Reshaping a nanobody against a Cohnella HEPN domain protein

The target was a Cthe-2314-like HEPN domain-containing protein from Cohnella, and the sequence used may represent one domain of it. The site was a mostly helical surface where leucine, alanine and proline side chains lay among charged ones, many of them glutamates.

Target sequence: MLRALFGEPPYDWGGPVRNTIDAMERFALLMQEQGEGDSVEAARIRKYQIWTEGLLRSLDELESSRYAALRFAKMLNVTSFEEMTPEDRLNYYNHIYFDKNAFIRLFSVLDKLGTLMNEYLGLDTENRMENHFSFFTVLRNMRHNGLHPELAEKLEALYEPRRETMGRLRRRRNMEIHQMNAELQDDLLQVLNVKREQPHLENIDENMDDLNEGWELVYLALALVFNHMCKKAKKQTHHA

Starting nanobody sequence: EVQLVESGGGLVQAGGSLRLSCVASGIPVELMLVAWYRQPPGNERDWVATISPLHTFYADSVKGRFTVSRDNAKNTLYLQMNSLEPEDTATYYCWDPLTDIWGQGTLVTVSS

This is the structural model for those sequences.
Amino acid sequence: MLRALFGEPPYDWGGPVRNTIDAMERFALLMQEQGEGDSVEAARIRKYQIWTEGLLRSLDELESSRYAALRFAKMLNVTSFEEMTPEDRLNYYNHIYFDKNAFIRLFSVLDKLGTLMNEYLGLDTENRMENHFSFFTVLRNMRHNGLHPELAEKLEALYEPRRETMGRLRRRRNMEIHQMNAELQDDLLQVLNVKREQPHLENIDENMDDLNEGWELVYLALALVFNHMCKKAKKQTHHA
Amino acid sequence: EVQLVESGGGLVQAGGSLRLSCVASGIPVELMLVAWYRQPPGNERDWVATISPLHTFYADSVKGRFTVSRDNAKNTLYLQMNSLEPEDTATYYCWDPLTDIWGQGTLVTVSS
Repeated sequence: MLRALFGEPPYDWGGPVRNTIDAMERFALLMQEQGEGDSVEAARIRKYQIWTEGLLRSLDELESSRYAALRFAKMLNVTSFEEMTPEDRLNYYNHIYFDKNAFIRLFSVLDKLGTLMNEYLGLDTENRMENHFSFFTVLRNMRHNGLHPELAEKLEALYEPRRETMGRLRRRRNMEIHQMNAELQDDLLQVLNVKREQPHLENIDENMDDLNEGWELVYLALALVFNHMCKKAKKQTHHA
Repeated sequence: EVQLVESGGGLVQAGGSLRLSCVASGIPVELMLVAWYRQPPGNERDWVATISPLHTFYADSVKGRFTVSRDNAKNTLYLQMNSLEPEDTATYYCWDPLTDIWGQGTLVTVSS
């Protein structure tokens, strides 16, 4: 929808992300088929279908926020905040809004994926790991405890090259959440210290590169996990 | 069915260059996630470089010397290796985690 407002073609869900969409839709169909009936197990399986369909919507929302962040960044023609016209300032603030929305959504998708993995694959992460629950804690649990070693290897191969980028994105998400909490608690000293840091326009390009790397990590991680879960689901069908 | 076949390995003197190929079939290379790994003699397999639909990544040990690329018309991925050192001696593999397919490997030997 937003692309049409700028006269641009819609996002190509048939391109690099096609494998991801196919894997997620295939898993949702397997859960729908296995969730037929009135049993408690069938109801639990329908939950996994519902969660997968929600992840598909969350992925679409993330893509839209990423696109908007990039689009408003392209509309900036100045090198300093002081040189901005009122129109430049509006485009900058819109860029910031969608950039924040995008990296918050990025980690939300990963954490929803981690929750689904933890339950469907029986990882018991909250009882095996001391760290705060997250997608990355789930992955560490799999590695350290030898759980689903083939999937863990694939996810590590995807994540390890991007570790610094994801660290920068996570730090930005954490800073944004802290600022939001300070506003709710009226902690003016913490808010004033954060606001005294001036934005650097040159950071926009690096931030967008990081966001694009994070976007690719998300949809490739989804593909790897859902391919694995589809294989597991098919093996369970043979035993039914 | 996806298949990956590496080639281009051989013997080269230190400071030399080689280009490895990973020919893919069954899926367009522009949609693939492919990682290059190497296994030095008697050692564990090490990550070298990755090419994904949107990005490329390099291990610190090869950054600036190695380049990954693809040729969509030939459905082939390349690992260009420059400024080779004896420590680069290994069997090199390409791997697609999405399909879980490994190539059979190609041996690179760098002499002093």

Nothing was measured in the laboratory; all structures and effects on binding were predicted by a model.

At the start, the binder's CDR1 loop placed Leu31 against target Pro16 and Leu33 against target Leu220. CDR2 gathered around target Glu216, framework Trp47 rested on target Pro161, and CDR3 reached from target Lys154 to Leu224. Each round made one or two replacements in the running best, initially this design.

In round 1, the variant with binder Asp100 changed to Gln was predicted to bind far less tightly than the running best. In CDR3, the aspartate had packed against target Lys154 and formed a salt bridge with it, despite the like charge of target Glu150 nearby. The variant could not be placed reliably on the target. Glutamine is longer and uncharged, so lost attraction to the lysine was a plausible cause. Asp100 stayed.

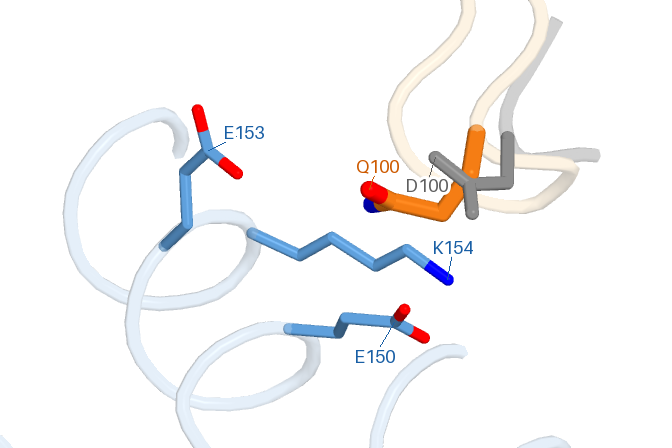
Binder Asp100 to Gln, laid onto the earlier pose near target Glu150, Glu153 and Lys154, with the old side chain gray, the new one orange and target residues blue. In every panel, a dashed line is a polar contact in that particular model; the description keeps to bonds found in a majority of the models.

Round 2 combined Leu54 to Pro with Asp100 to Ser, which, according to the prediction, made the binder far worse at holding the target. Leu54 in CDR2 had lain against target Glu216 and hydrogen-bonded to it through the backbone. Proline has no backbone amide hydrogen to donate, and serine cannot form a salt bridge with target Lys154. Either might explain why no dependable binding arrangement emerged, and neither was kept.

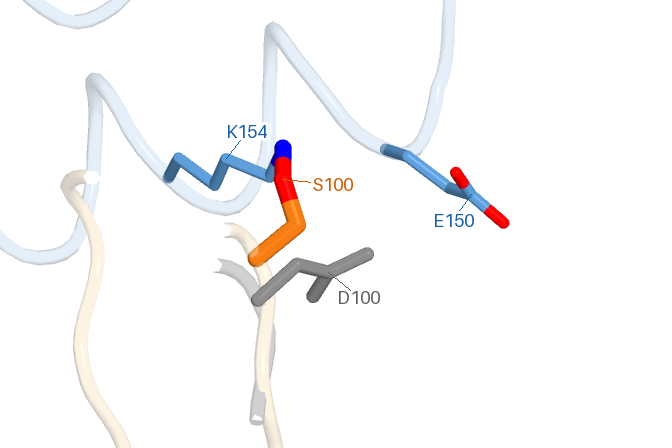
Binder Asp100 to Ser, with target Glu150 and Lys154.

Round 3 brought Met32 to Leu and His55 to Phe, which together improved predicted binding. Binder position 32, in CDR1, had no steady contact with the target before or after. In CDR2, His55 had packed against target Asn212, Glu213 and Glu216 and hydrogen-bonded to Glu216, whereas phenylalanine kept only the packing with Asn212 and Glu213. These contacts did not explain the gain, and neither replacement could be credited alone. Both entered the running best.

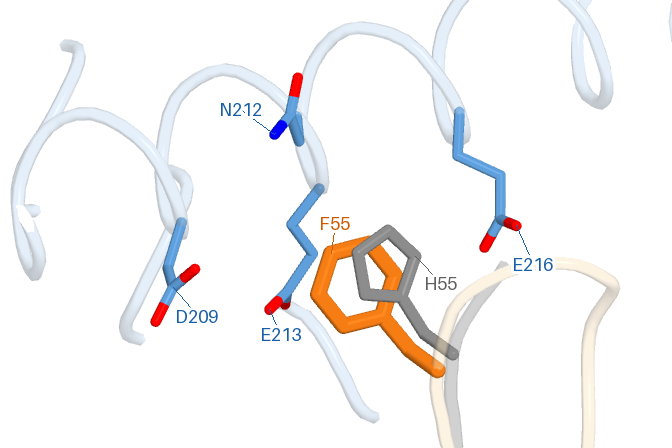
Binder His55 to Phe, with target Asp209, Asn212, Glu213 and Glu216.

In round 4, the binder's Leu54 to Asp mutant looked like an improvement in the model. The backbone hydrogen bond to target Glu216 survived, while the leucine's packing gave way to a negative charge near that glutamate, which would ordinarily be unfavorable. Binder Phe55, however, now packed against Glu216. A local adjustment of the loop may have outweighed the repulsion, and Asp54 was carried forward.

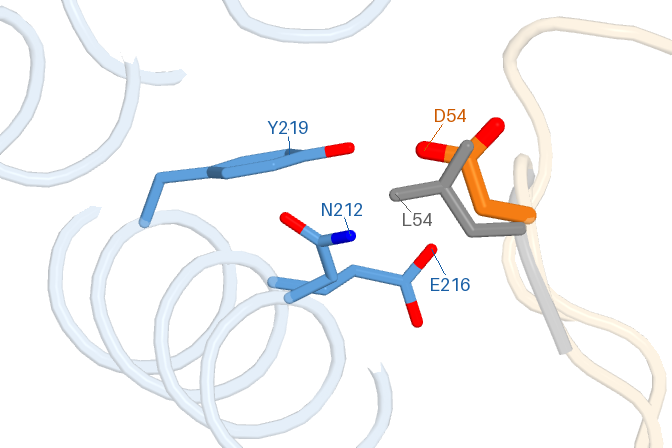
Binder Leu54 to Asp, with target Asn212, Glu216 and Tyr219.

The round 5 variant, with Pro53 to Lys and Phe55 to Trp in CDR2, was computed to bind far less tightly than the running best. Lysine still touched target Pro16, and tryptophan still lay against target Asn212, Glu213 and Glu216. Binder Trp95 even regained a contact with target Glu153 that had lapsed since the start. The contacts therefore offered no explanation, although the loop may have missed the rigidity of proline or accommodated the larger ring poorly. Both replacements were dropped.

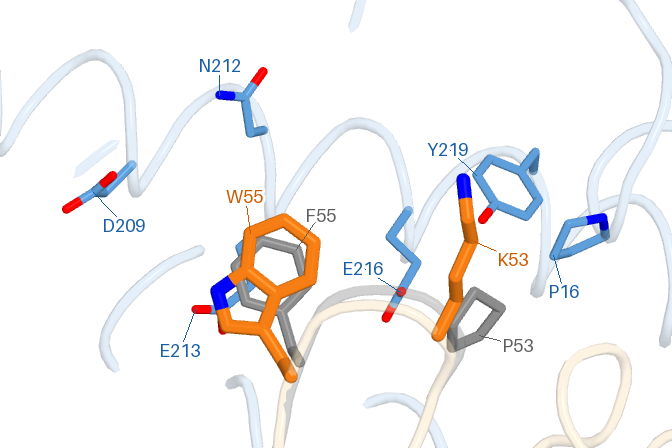
Binder Pro53 to Lys and Phe55 to Trp, with target Pro16, Asn212, Glu213 and Glu216.

In round 6, Phe57 to Leu and Leu98 to Ile were predicted to leave the binder with a much weaker hold on the target. Phe57 in CDR2 had covered target Pro161, Arg162 and Glu213. Leu98 in CDR3 had packed against target Leu220 and Leu224, with a backbone hydrogen bond to target Asn227. The variant's position on the target was too uncertain to assign new contacts. Since both new residues were hydrophobic, size or shape probably mattered at one position or both. The running best was unchanged.

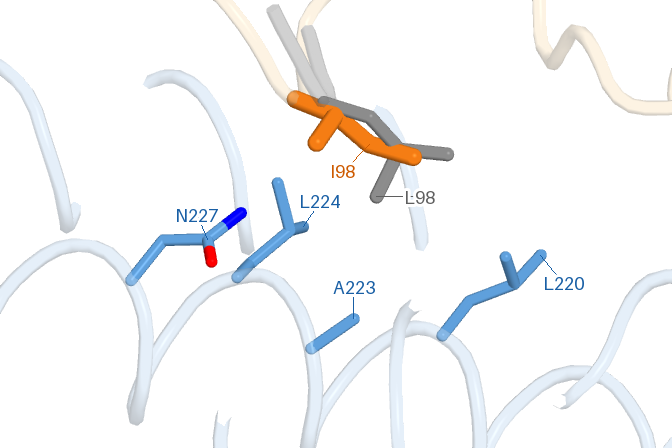
Binder Leu98 to Ile, laid onto the earlier pose near target Leu220, Ala223, Leu224 and Asn227.

Round 7 paired Leu98 to Tyr with Asp100 to Gln in CDR3, and modelled binding worsened sharply. No trustworthy complex was obtained. A large ring with a polar hydroxyl may have fitted poorly where leucine had met target Leu220 and Leu224. Yet the glutamine, which removed the salt bridge to target Lys154, had been very damaging alone in round 1, so the tyrosine could not be judged separately. Neither was retained.

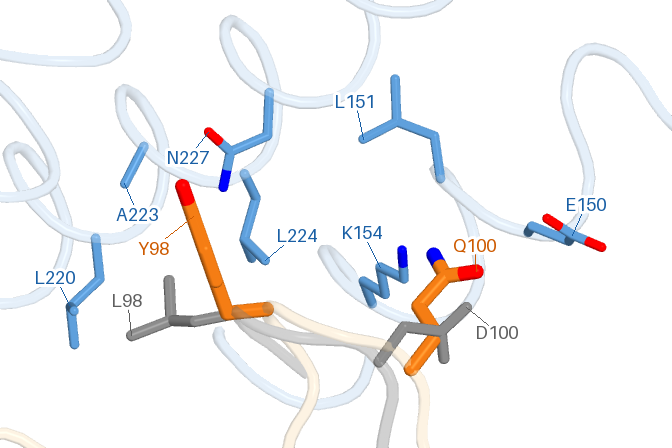
Binder Leu98 to Tyr and Asp100 to Gln, laid onto the earlier pose near target Glu150, Lys154, Leu220 and Leu224.

In round 8, the mutant carrying Leu31 to Thr and Pro97 to Ile came out as a step forward in predicted binding. In CDR1, position 31 gave up its packing against target Pro16 and only grazed target Asn19. In CDR3, proline had touched only target Lys154, whereas isoleucine also reached Ala157 and Leu224. Binder Trp95 picked up target Glu153 as well. Fuller coverage of the nonpolar patch was a likely source of the gain, although the replacements were not tested apart. Both joined the running best.

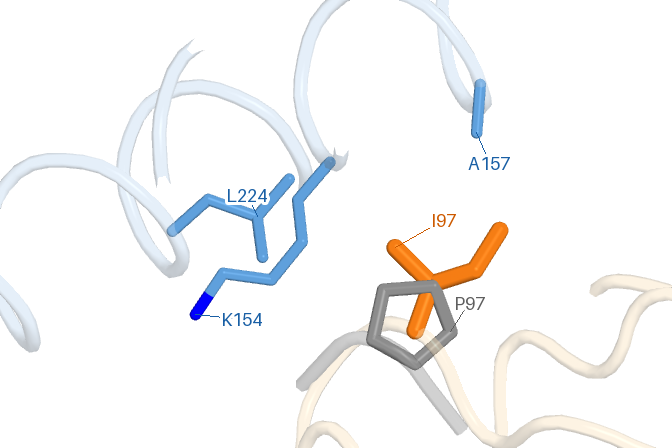
Binder Pro97 to Ile, with target Lys154, Ala157 and Leu224.

With Ser52 to Leu and Asp100 to Asn, the round 9 binder was expected to bind far less tightly than the running best. Ser52 in CDR2 had hydrogen-bonded to target Arg162 and Glu216, which a leucine side chain cannot do. Asp100 had still rested on target Lys154, though by now without a salt bridge, and asparagine offered similar size without the charge. The model found no convincing placement for the variant. Either loss could have been responsible, and both replacements were discarded.

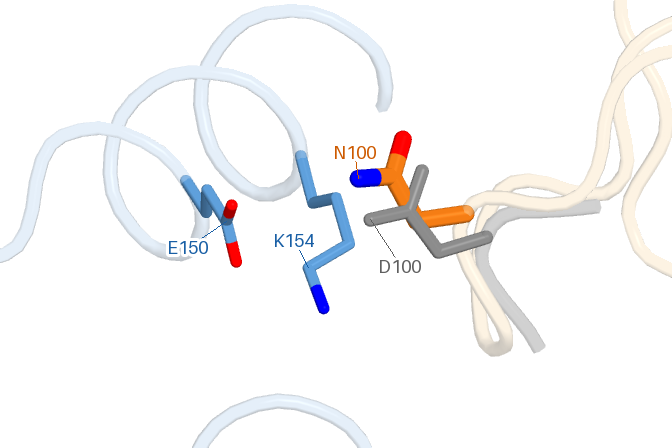
Binder Asp100 to Asn, laid onto the earlier pose near target Glu150 and Lys154.

According to the prediction for round 10, Leu33 to Trp made the binder far worse at holding the target. This CDR1 leucine had packed against target Leu158 and Leu220. Tryptophan kept those contacts and added target Leu224, but binder Ile97 lost target Ala157 and Leu224, and binder Leu98 lost target Leu220. The bulky indole appeared to crowd CDR3 off the patch, gaining contact at its neighbors' expense. Leu33 stayed.

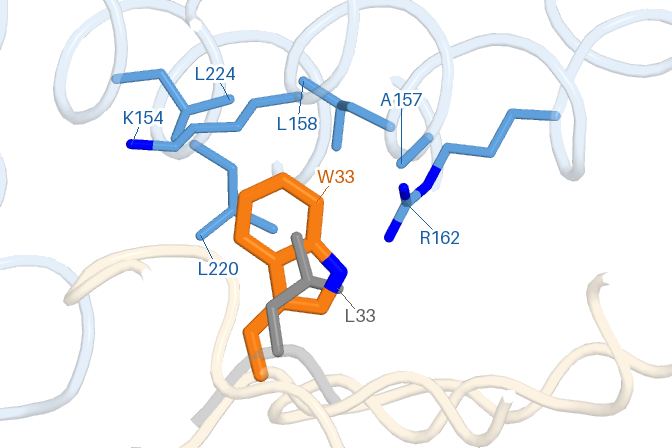
Binder Leu33 to Trp, with target Ala157, Leu158, Leu220 and Leu224.

Round 11 joined Leu33 to Trp with Asp100 to Gln, a pairing that greatly weakened computed binding. The original binder residues had met target Leu158 and Leu220, and target Lys154, respectively, but the variant had no reliable bound arrangement. Each replacement had been harmful alone, and there was no sign that one compensated for the other. The running best stood.

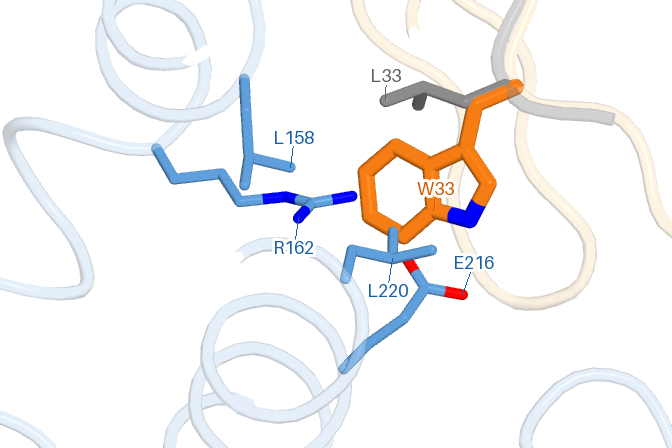
Binder Leu33 to Trp, laid onto the earlier pose near target Leu158, Arg162, Glu216 and Leu220.

In round 12, the binder with Asp54 to Ser and Asp100 to Glu looked like a step backward in the model. Serine kept the backbone hydrogen bond to target Glu216 and removed the like charge beside it. Glutamate packed against target Lys154 and formed a salt bridge with it, without the close approach to target Glu150. These seemingly favorable changes did not account for the decline, and both aspartates were retained.

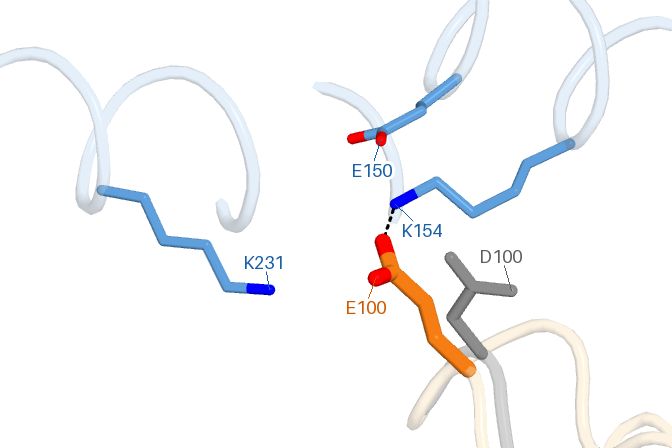
Binder Asp100 to Glu, with target Glu150, Lys154 and Lys231.

In round 13, the binder's Phe55 to His variant was predicted to bind about as tightly as the running best. Both rings packed against target Asn212, Glu213 and Glu216, and histidine restored its hydrogen bond to Glu216 without evident benefit. This suggested that the gain in round 3 had owed something to Leu32, or that the preference at position 55 depended on its neighbors. Phe55 remained.

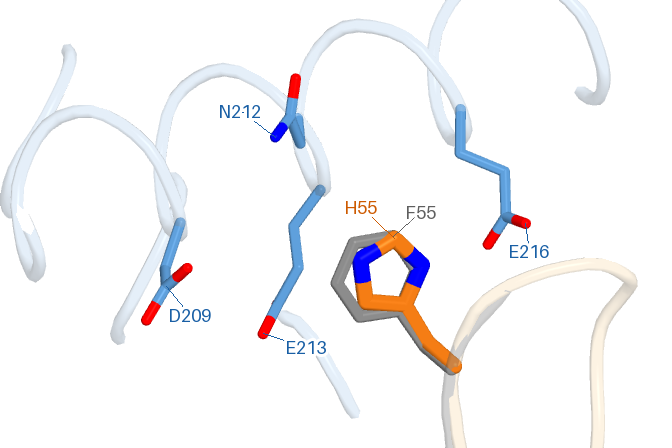
Binder Phe55 to His, with target Asp209, Asn212, Glu213 and Glu216.

Round 14 restored two starting residues through Asp54 to Leu and Ile97 to Pro, which weakened the binder's predicted hold. Leucine kept the backbone hydrogen bond and again lay against target Glu216, while binder Phe55 lost its contact there. Proline kept target Lys154 but gave up Ala157 and Leu224. The result agreed with rounds 4 and 8, although the loss could not be divided between the reversions. Neither was adopted.

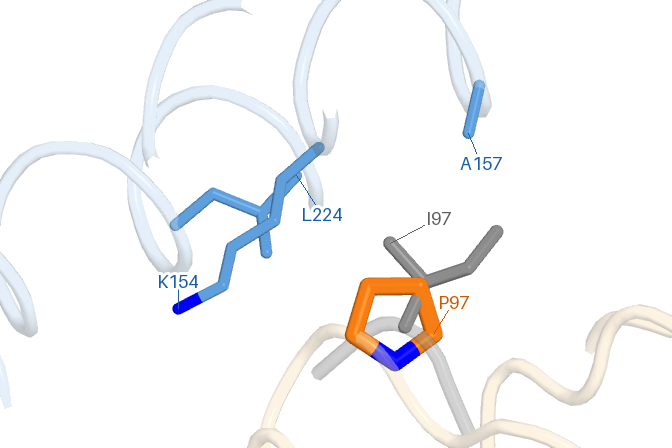
Binder Ile97 to Pro, with target Lys154, Ala157 and Leu224.

The best design overall was the one reached in round 8, and it was predicted to bind far better than the start. It carried Leu31 to Thr, Met32 to Leu, Leu54 to Asp, His55 to Phe and Pro97 to Ile.

Final nanobody sequence: EVQLVESGGGLVQAGGSLRLSCVASGIPVETLLVAWYRQPPGNERDWVATISPDFTFYADSVKGRFTVSRDNAKNTLYLQMNSLEPEDTATYYCWDILTDIWGQGTLVTVSS

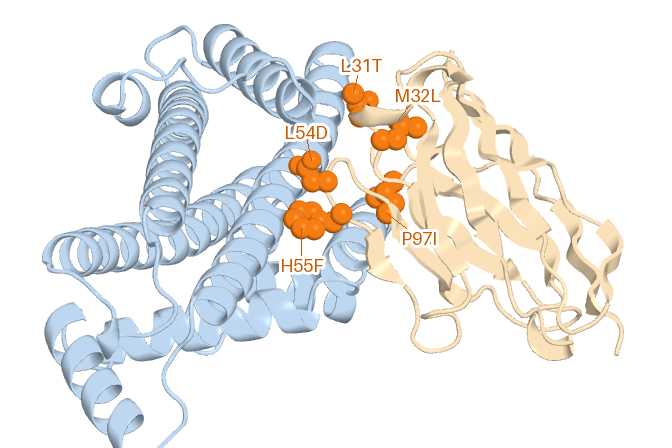
The final complex, with the target pale blue, the binder pale orange and side chains that differ from the start shown as orange spheres.

The predictions favored a binder that covered the target's nonpolar patch of Ala157, Leu158, Leu220 and Leu224 with medium-sized aliphatic side chains, namely Leu33, Ile97 and Leu98, flanked by Trp95. Binder Trp47 and Phe57 supplied aromatic packing at target Pro161. Around target Glu216, the favored CDR2 had a small hydrogen-bonding Ser52, a rigid Pro53, aspartate rather than leucine at 54, and either phenylalanine or histidine at 55. Support for positions 52, 53, 57, 97 and 98 came only from paired replacements, and Trp47 and Trp95 were never varied.

Beside target Lys154, the predictions favored a negative charge at binder position 100, since every variant with a neutral residue there lacked a dependable placement. The clearest things to avoid were removing that charge and forcing tryptophan into binder position 33.